# Substitutions in a minibinder against a putative peptidoglycan-binding protein

The target, a putative peptidoglycan-binding domain-containing protein from Bacillota (possibly one domain of it): MTYIVQPGDTLYLIAQQFNTTVDAIVALNSQITNPNLIFPGQLINIPGPASFCPLLHQGDRGPGVTRLQQLLSFAGFNPGPIDGIFGPRTQSALNAFQFSQKELERTGVADPETWSALGAACQPRSEVVTYVIRPSDTLFIIAIRYNVTVESLLRINPLITDPNFLRVGQAINIPPNA

The starting design, a 68-residue minibinder: MVRLLYAYKSPDYSEAIYVIDVDGEEFTGTATFPGPKTREEFRRALEEFLRRDPRFNGELEAENYRIR

Here is the predicted structure of the unmutated complex.
Amino acid sequence: MTYIVQPGDTLYLIAQQFNTTVDAIVALNSQITNPNLIFPGQLINIPGPASFCPLLHQGDRGPGVTRLQQLLSFAGFNPGPIDGIFGPRTQSALNAFQFSQKELERTGVADPETWSALGAACQPRSEVVTYVIRPSDTLFIIAIRYNVTVESLLRINPLITDPNFLRVGQAINIPPNA
Amino acid sequence: MVRLLYAYKSPDYSEAIYVIDVDGEEFTGTATFPGPKTREEFRRALEEFLRRDPRFNGELEAENYRIR
Repeated sequence: MTYIVQPGDTLYLIAQQFNTTVDAIVALNSQITNPNLIFPGQLINIPGPASFCPLLHQGDRGPGVTRLQQLLSFAGFNPGPIDGIFGPRTQSALNAFQFSQKELERTGVADPETWSALGAACQPRSEVVTYVIRPSDTLFIIAIRYNVTVESLLRINPLITDPNFLRVGQAINIPPNA
Repeated sequence: MVRLLYAYKSPDYSEAIYVIDVDGEEFTGTATFPGPKTREEFRRALEEFLRRDPRFNGELEAENYRIR
């Protein structure tokens, strides 16, 4: 994405804001010859996040919260509306999910172990991977778990003739997302 | 022979994920219904949906499945 530098920004602060690194920003912006010298109004390209699984707590908003709510719902824990707003109902669903999992600490936040237990693939991938269909899978939930689109899943899997009807045990390709 | 093994429902019973066995092979599919529904209305709608599917061309056995 393109970002307009604000008064008081540093590349360090911008990198934290977008869950990336100064090195990753510099690598994408050949016009930055001195990382300590950026100007308000300057346009910089921000790389995609280093992880699709941000640390989330009550009060947070955005696409990461939407994905958390979707995964909680698929796991059987009603987060309230799927609205990208981490409210009390999403908090209750997260707490219940963490309580139901023997291996999770009951942190009350969407931490790396919680994202993993929900089945989320957190790392951007540059390669195709294979996924074996399980009972109750849908292309929709697989897309959410792997942070891809149903459209991209269908494009890379021409043998899927009905997106709403999958053979358990069928191997499908998951496209890259990096 | 088509055997309904499991059904997963949305909170208002308007959406289903179903798991069936068709001659020893398992399939998972989705269905959407006019909603909201009661649990009994959902059960009838899902079974009717599956019985209409031309891919199965046979009797649906739906006596002992769980709705989750």

The site centred on target residues P135 to T138 and D162 to V168. The binder's third strand paired with the second stretch through backbone hydrogen bonds from E26, T28 and T30 to target V168, L166 and N164, respectively. Binder Y18, I20, F27, R55 and F56 clustered around target F165, while binder Y8, I17 and V19 lay against the first stretch. Salt bridges joined binder E25 to target R167 and binder R55 to target D162.

All structures and outcomes here reflect a computational model's view of the interface, not laboratory measurements.

## Design 1: F27I/R55Y

When F27I/R55Y was introduced into the starting binder, predicted binding weakened. Binder F27 had rested against target F165 and R167, and R55 had touched F165 while pairing with target D162. The variant could not be placed reliably. Losing either the ring at 27 or the charge at 55 may have been responsible.

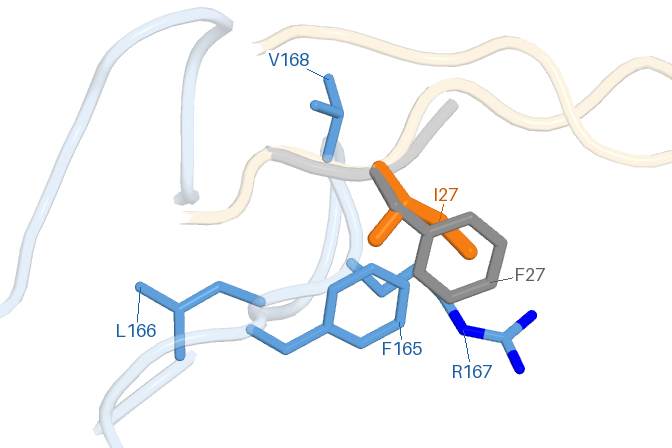
F27I overlaid on the earlier pose, with the old side chain gray, the new one orange and target F165, L166, R167 and V168 blue. Throughout, dashed lines are the polar contacts of just the one model drawn; the description keeps to bonds found in a majority of the models.

## Design 2: Y8R

When the binder took on Y8R, the computed result was a loss of binding. Y8, on the first strand, had leaned on target S136. No dependable pose emerged with arginine, so the cost of trading a ring for a flexible, charged chain could not be traced to a particular contact.

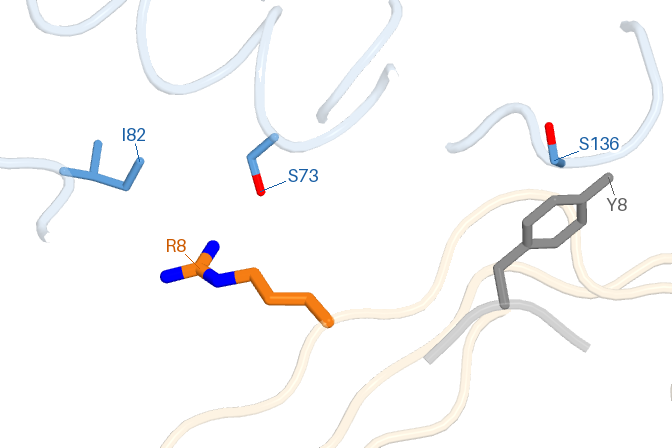
Y8R overlaid on the earlier pose, with target S73, I82 and S136.

## Design 3: E25Q

E25Q produced weaker modelled binding. Glutamine kept roughly the shape of glutamate but lacked the charge needed for the salt bridge to target R167. That pairing may have helped hold the starting design, although the variant's placement was too uncertain to confirm it.

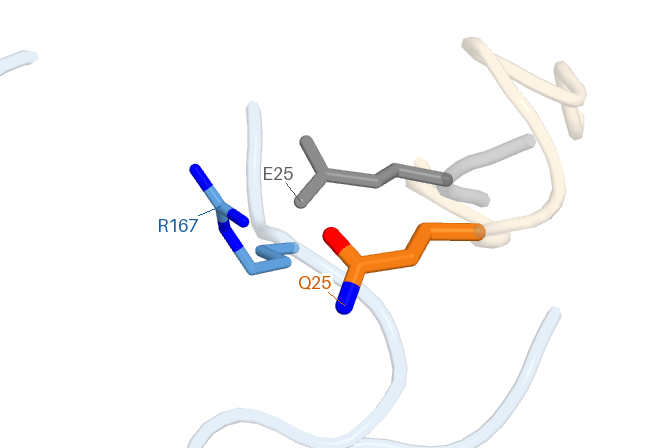
E25Q overlaid on the earlier pose, with target R167.

## Design 4: E25W/T30Q

The E25W/T30Q variant was predicted to perform worse than the best design so far, still the starting one. Tryptophan removed the charge facing target R167, and glutamine replaced a threonine that had touched target T138 and hydrogen-bonded to N164. With no clear binding mode, the two effects could not be separated.

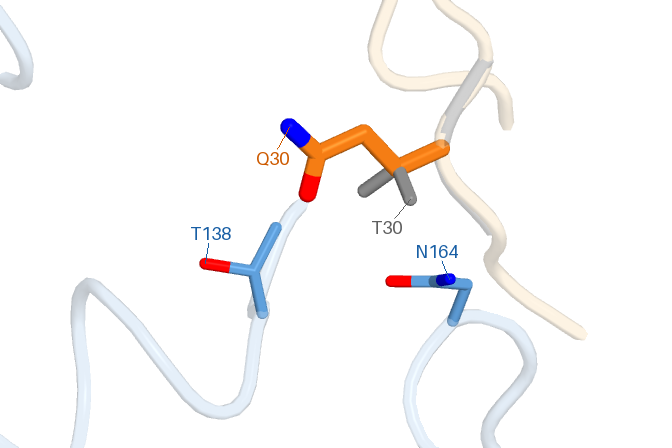
T30Q overlaid on the earlier pose, with target T138 and N164.

## Design 5: P11V/F27I

The binder with P11V/F27I was expected to bind less avidly than the starting design. Loop residue P11 had made no lasting target contact, and the variant's pose was unresolved. This second loss involving F27I suggested that a flat ring suited target F165 and R167 better than a branched chain, though F27I was never tested alone.

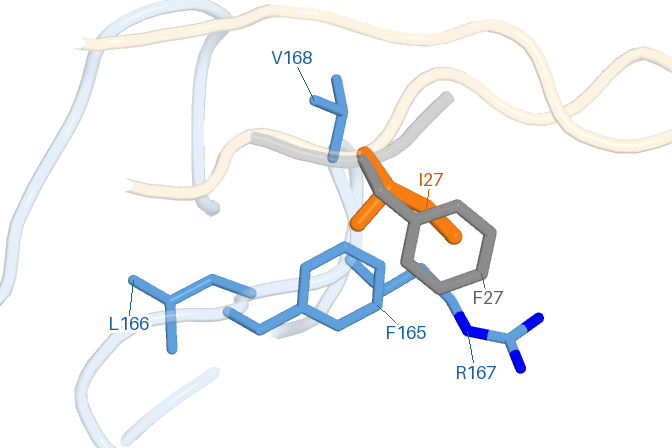
F27I overlaid on the earlier pose, with target F165 through V168.

## Design 6: Y18Q/E26S

Adding Y18Q/E26S made predicted binding weaker. Binder Y18 had contacted target F165, and E26 had lain against target V168. Serine could in principle keep the backbone hydrogen bond to V168, so lost side-chain packing was a plausible cause, but the complex was poorly defined.

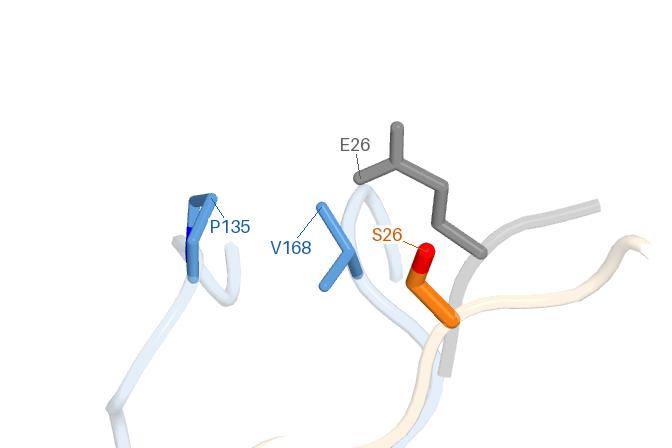
E26S with target P135 and V168.

## Design 7: E59Q

When E59Q was introduced, predicted binding improved, and this became the best design so far. Neither residue at this loop position touched the target consistently, so direct contacts did not explain the gain from removing a negative charge. Elsewhere in the new model, binder E25 only grazed target R167. E59Q was carried forward.

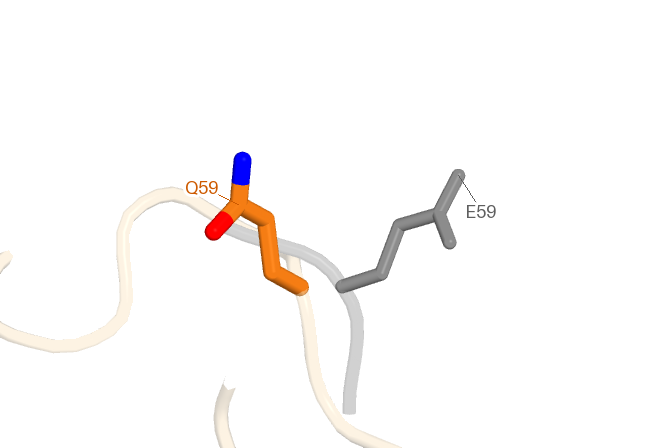
E59Q, with no target residue near enough to draw.

## Design 8: V19W/F56R

When the E59Q binder took on V19W/F56R, the modelled result was a loss of binding. V19 had touched target P135 and S136, whereas tryptophan touched only P135. R56 still met target F165, but put a charged group where an aromatic ring had been. Either the added bulk or the added polarity could have worsened the fit.

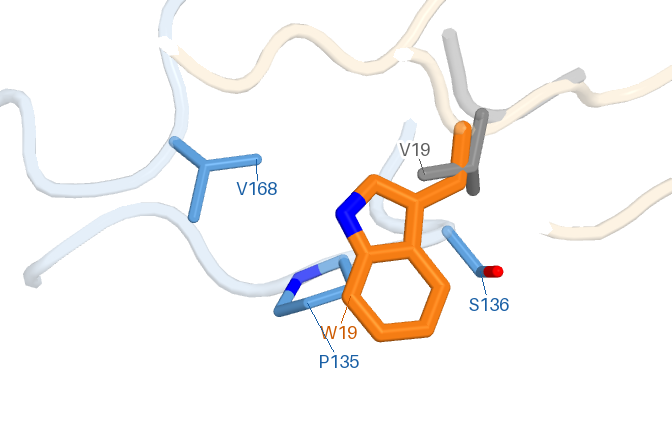
V19W with target P135, S136 and V168.

## Design 9: Y18H/E25V

Y18H/E25V produced far weaker predicted binding, and no trustworthy pose. Because binder E25 now had little contact with target R167, suspicion fell on the smaller, more polar ring beside target F165. The paired substitutions left that unproven.

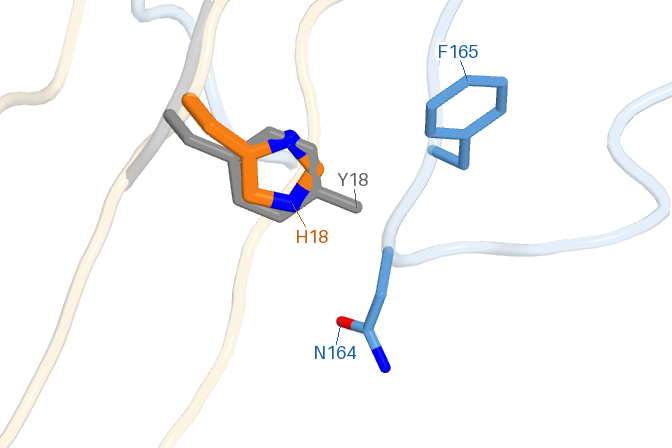
Y18H with target N164 and F165.

## Design 10: Y8N/F27M

The Y8N/F27M variant was computed to perform far worse than the best design so far. Two binder rings were lost: Y8 against target S136, and F27 against target F165, L166 and R167. The variant found no settled position, perhaps because the replacements offered less rigid packing surface.

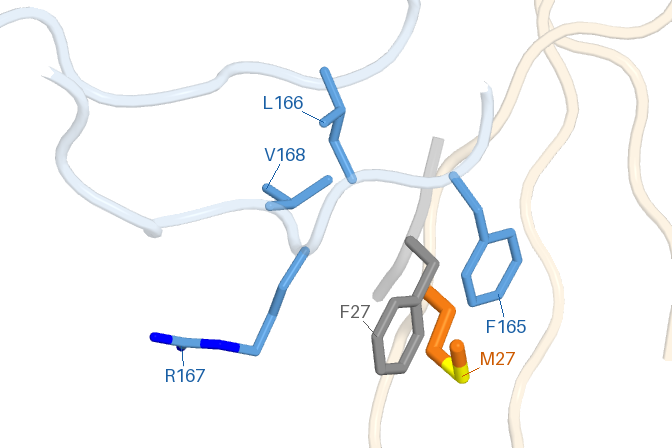
F27M overlaid on the earlier pose, with target F165 through V168.

## Design 11: T28K/T30N

The binder with T28K/T30N was expected to bind far less avidly than the E59Q design. Beyond pairing with the target strand, T28 had hydrogen-bonded to the backbone of target S136 and D137 and nestled against L166 and V168. T30 had engaged target T138 and N164. Threonine favors strands and offers both a hydroxyl and a methyl at short reach, which probably neither replacement could mimic. The new contacts could not be determined.

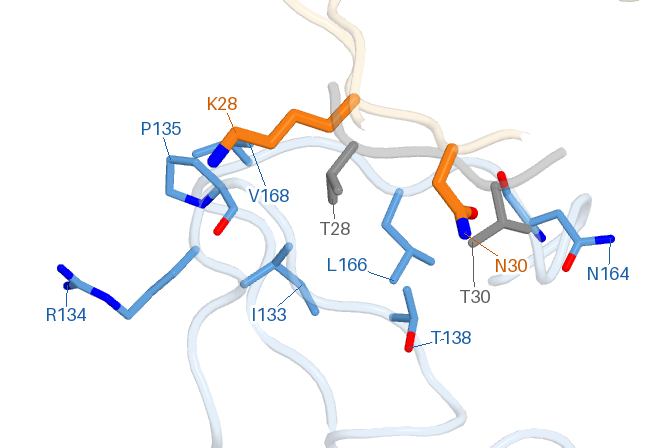
T28K/T30N overlaid on the earlier pose, with target residues including P135, T138, N164, L166 and V168.

## Design 12: N64D

Adding N64D made predicted binding far weaker and left the pose uncertain. Binder N64 lay in a loop with no persistent target contact, so the interface offered no direct explanation. The substitution added negative charge, the reverse of E59Q.

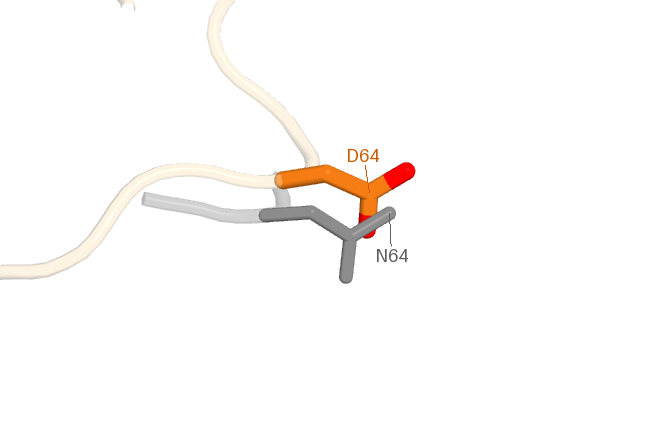
N64D, with no target residue near enough to draw.

## Design 13: Y8R

When Y8R was introduced into the E59Q binder, modelled binding weakened sharply. As in design 2, the ring against target S136 was removed and the binder could not be positioned with confidence.

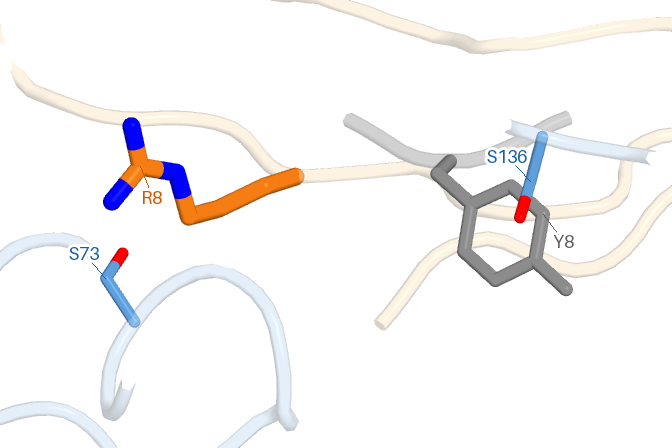
Y8R overlaid on the earlier pose, with target S73 and S136.

## Design 14: V19I/E25K

When the binder took on V19I/E25K, the result was a large predicted loss of binding. Isoleucine added bulk beside target P135 and S136, and lysine put a positive charge near target R167. Crowding and repulsion were both plausible, but there was no reliable structure to distinguish them.

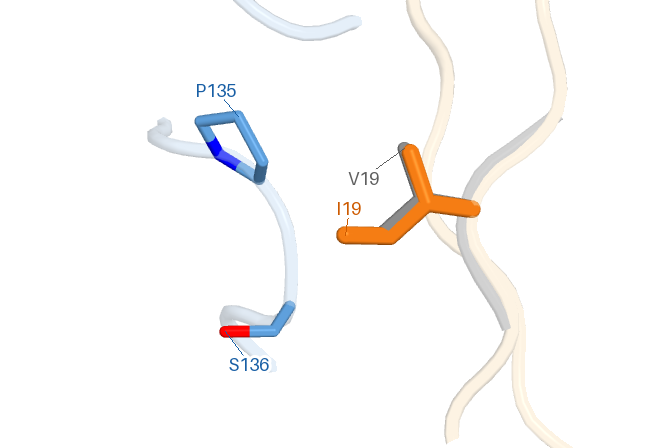
V19I overlaid on the earlier pose, with target P135 and S136.

## Design 15: E61D

E61D produced far weaker computed binding and an ill-defined complex. It shortened a binder loop residue that had no regular target contact, leaving the charge unchanged. Neither contacts nor net charge accounted for the loss.

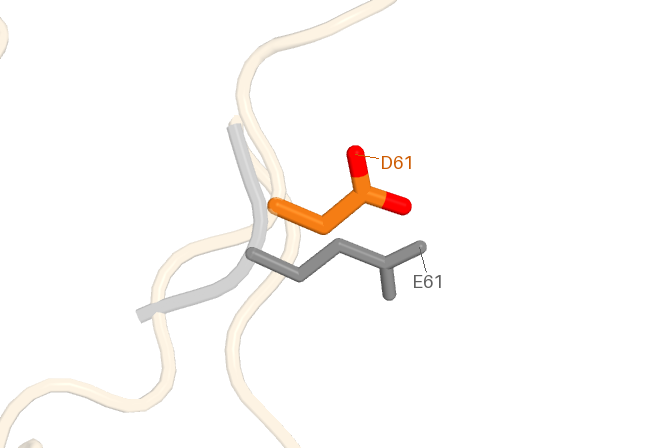
E61D, with no target residue near enough to draw.

## Design 16: Y8R/T38N

The Y8R/T38N variant was predicted to perform better than the E59Q design, and both substitutions were kept. Where Y8 had touched target S136, R8 lay against F74, in a target helix, and hydrogen-bonded to its backbone. Arginine's long chain and hydrogen-bond donors suited that double role. Binder loop position 38 made no stable target contact before or after. Yet only T38N distinguished this design from design 13, suggesting that it helped indirectly; it was never tested without Y8R.

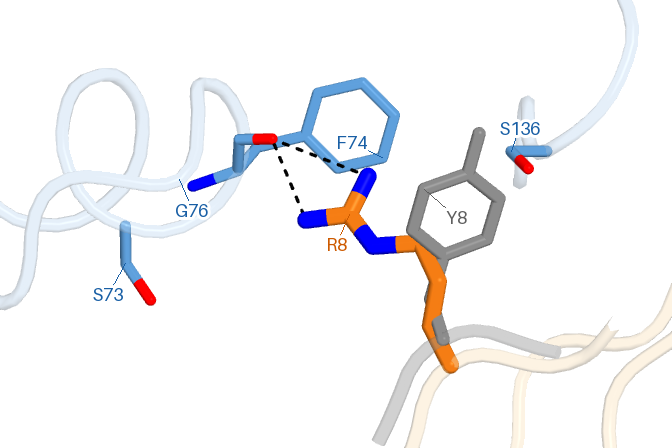
Y8R with target S73, F74, G76 and S136.

## Design 17: L5K/Y65W

The binder with L5K/Y65W was expected to bind more avidly than design 16, and both substitutions were retained. Neither position 5, on the first strand, nor position 65, in a loop, steadily contacted the target in either design. The gain could not be explained by contacts or assigned to one substitution.

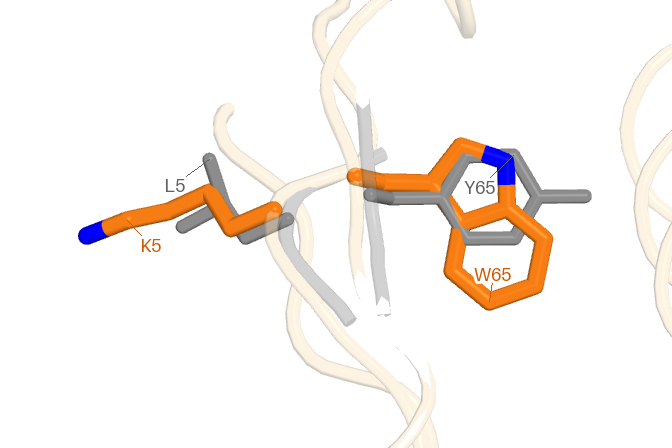
L5K/Y65W, with no target residue near enough to draw.

## L5K/Y8R/T38N/E59Q/Y65W and the target's preferences

Design 17 was the best overall, with a confidently modelled interface and far better predicted binding than the start.

Its sequence: MVRLKYARKSPDYSEAIYVIDVDGEEFTGTATFPGPKNREEFRRALEEFLRRDPRFNGQLEAENWRIR

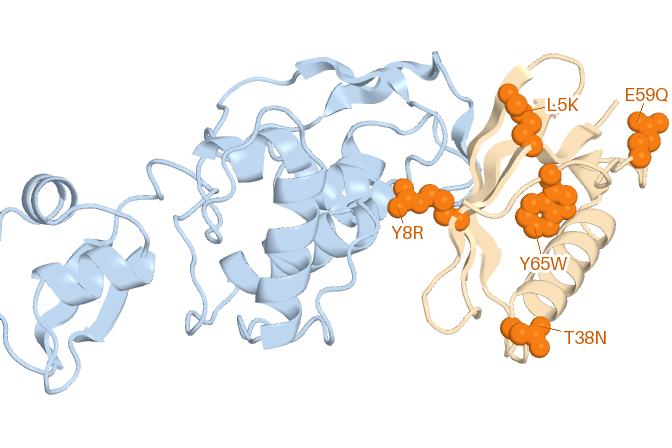
The final complex, with the target pale blue, the binder pale orange and the side chains of L5K/Y8R/T38N/E59Q/Y65W as orange spheres.

The predictions favored a binder strand paired with target N164 to V168, with glutamate at 26 and threonines at 28 and 30. Around target F165 they favored aromatic binder residues at 18, 27 and 56, plus an arginine at 55 able to reach target D162. A compact valine at 19 suited target P135, alongside binder I17 and I20, which were never varied. Most of these preferences were inferred from paired substitutions. Arginine at binder position 8 extended the interface to target F74, but was favored only with T38N present.

The predictions argued against removing the rings around target F165, replacing the two threonines or enlarging binder residue 19. Every design that replaced binder E25 also fared worse, although its salt bridge was absent from the final model. Outside the interface, the models favored E59Q and L5K/Y65W and strongly disfavored aspartate at binder positions 61 and 64, so a lack of target contact did not make a position safe to change.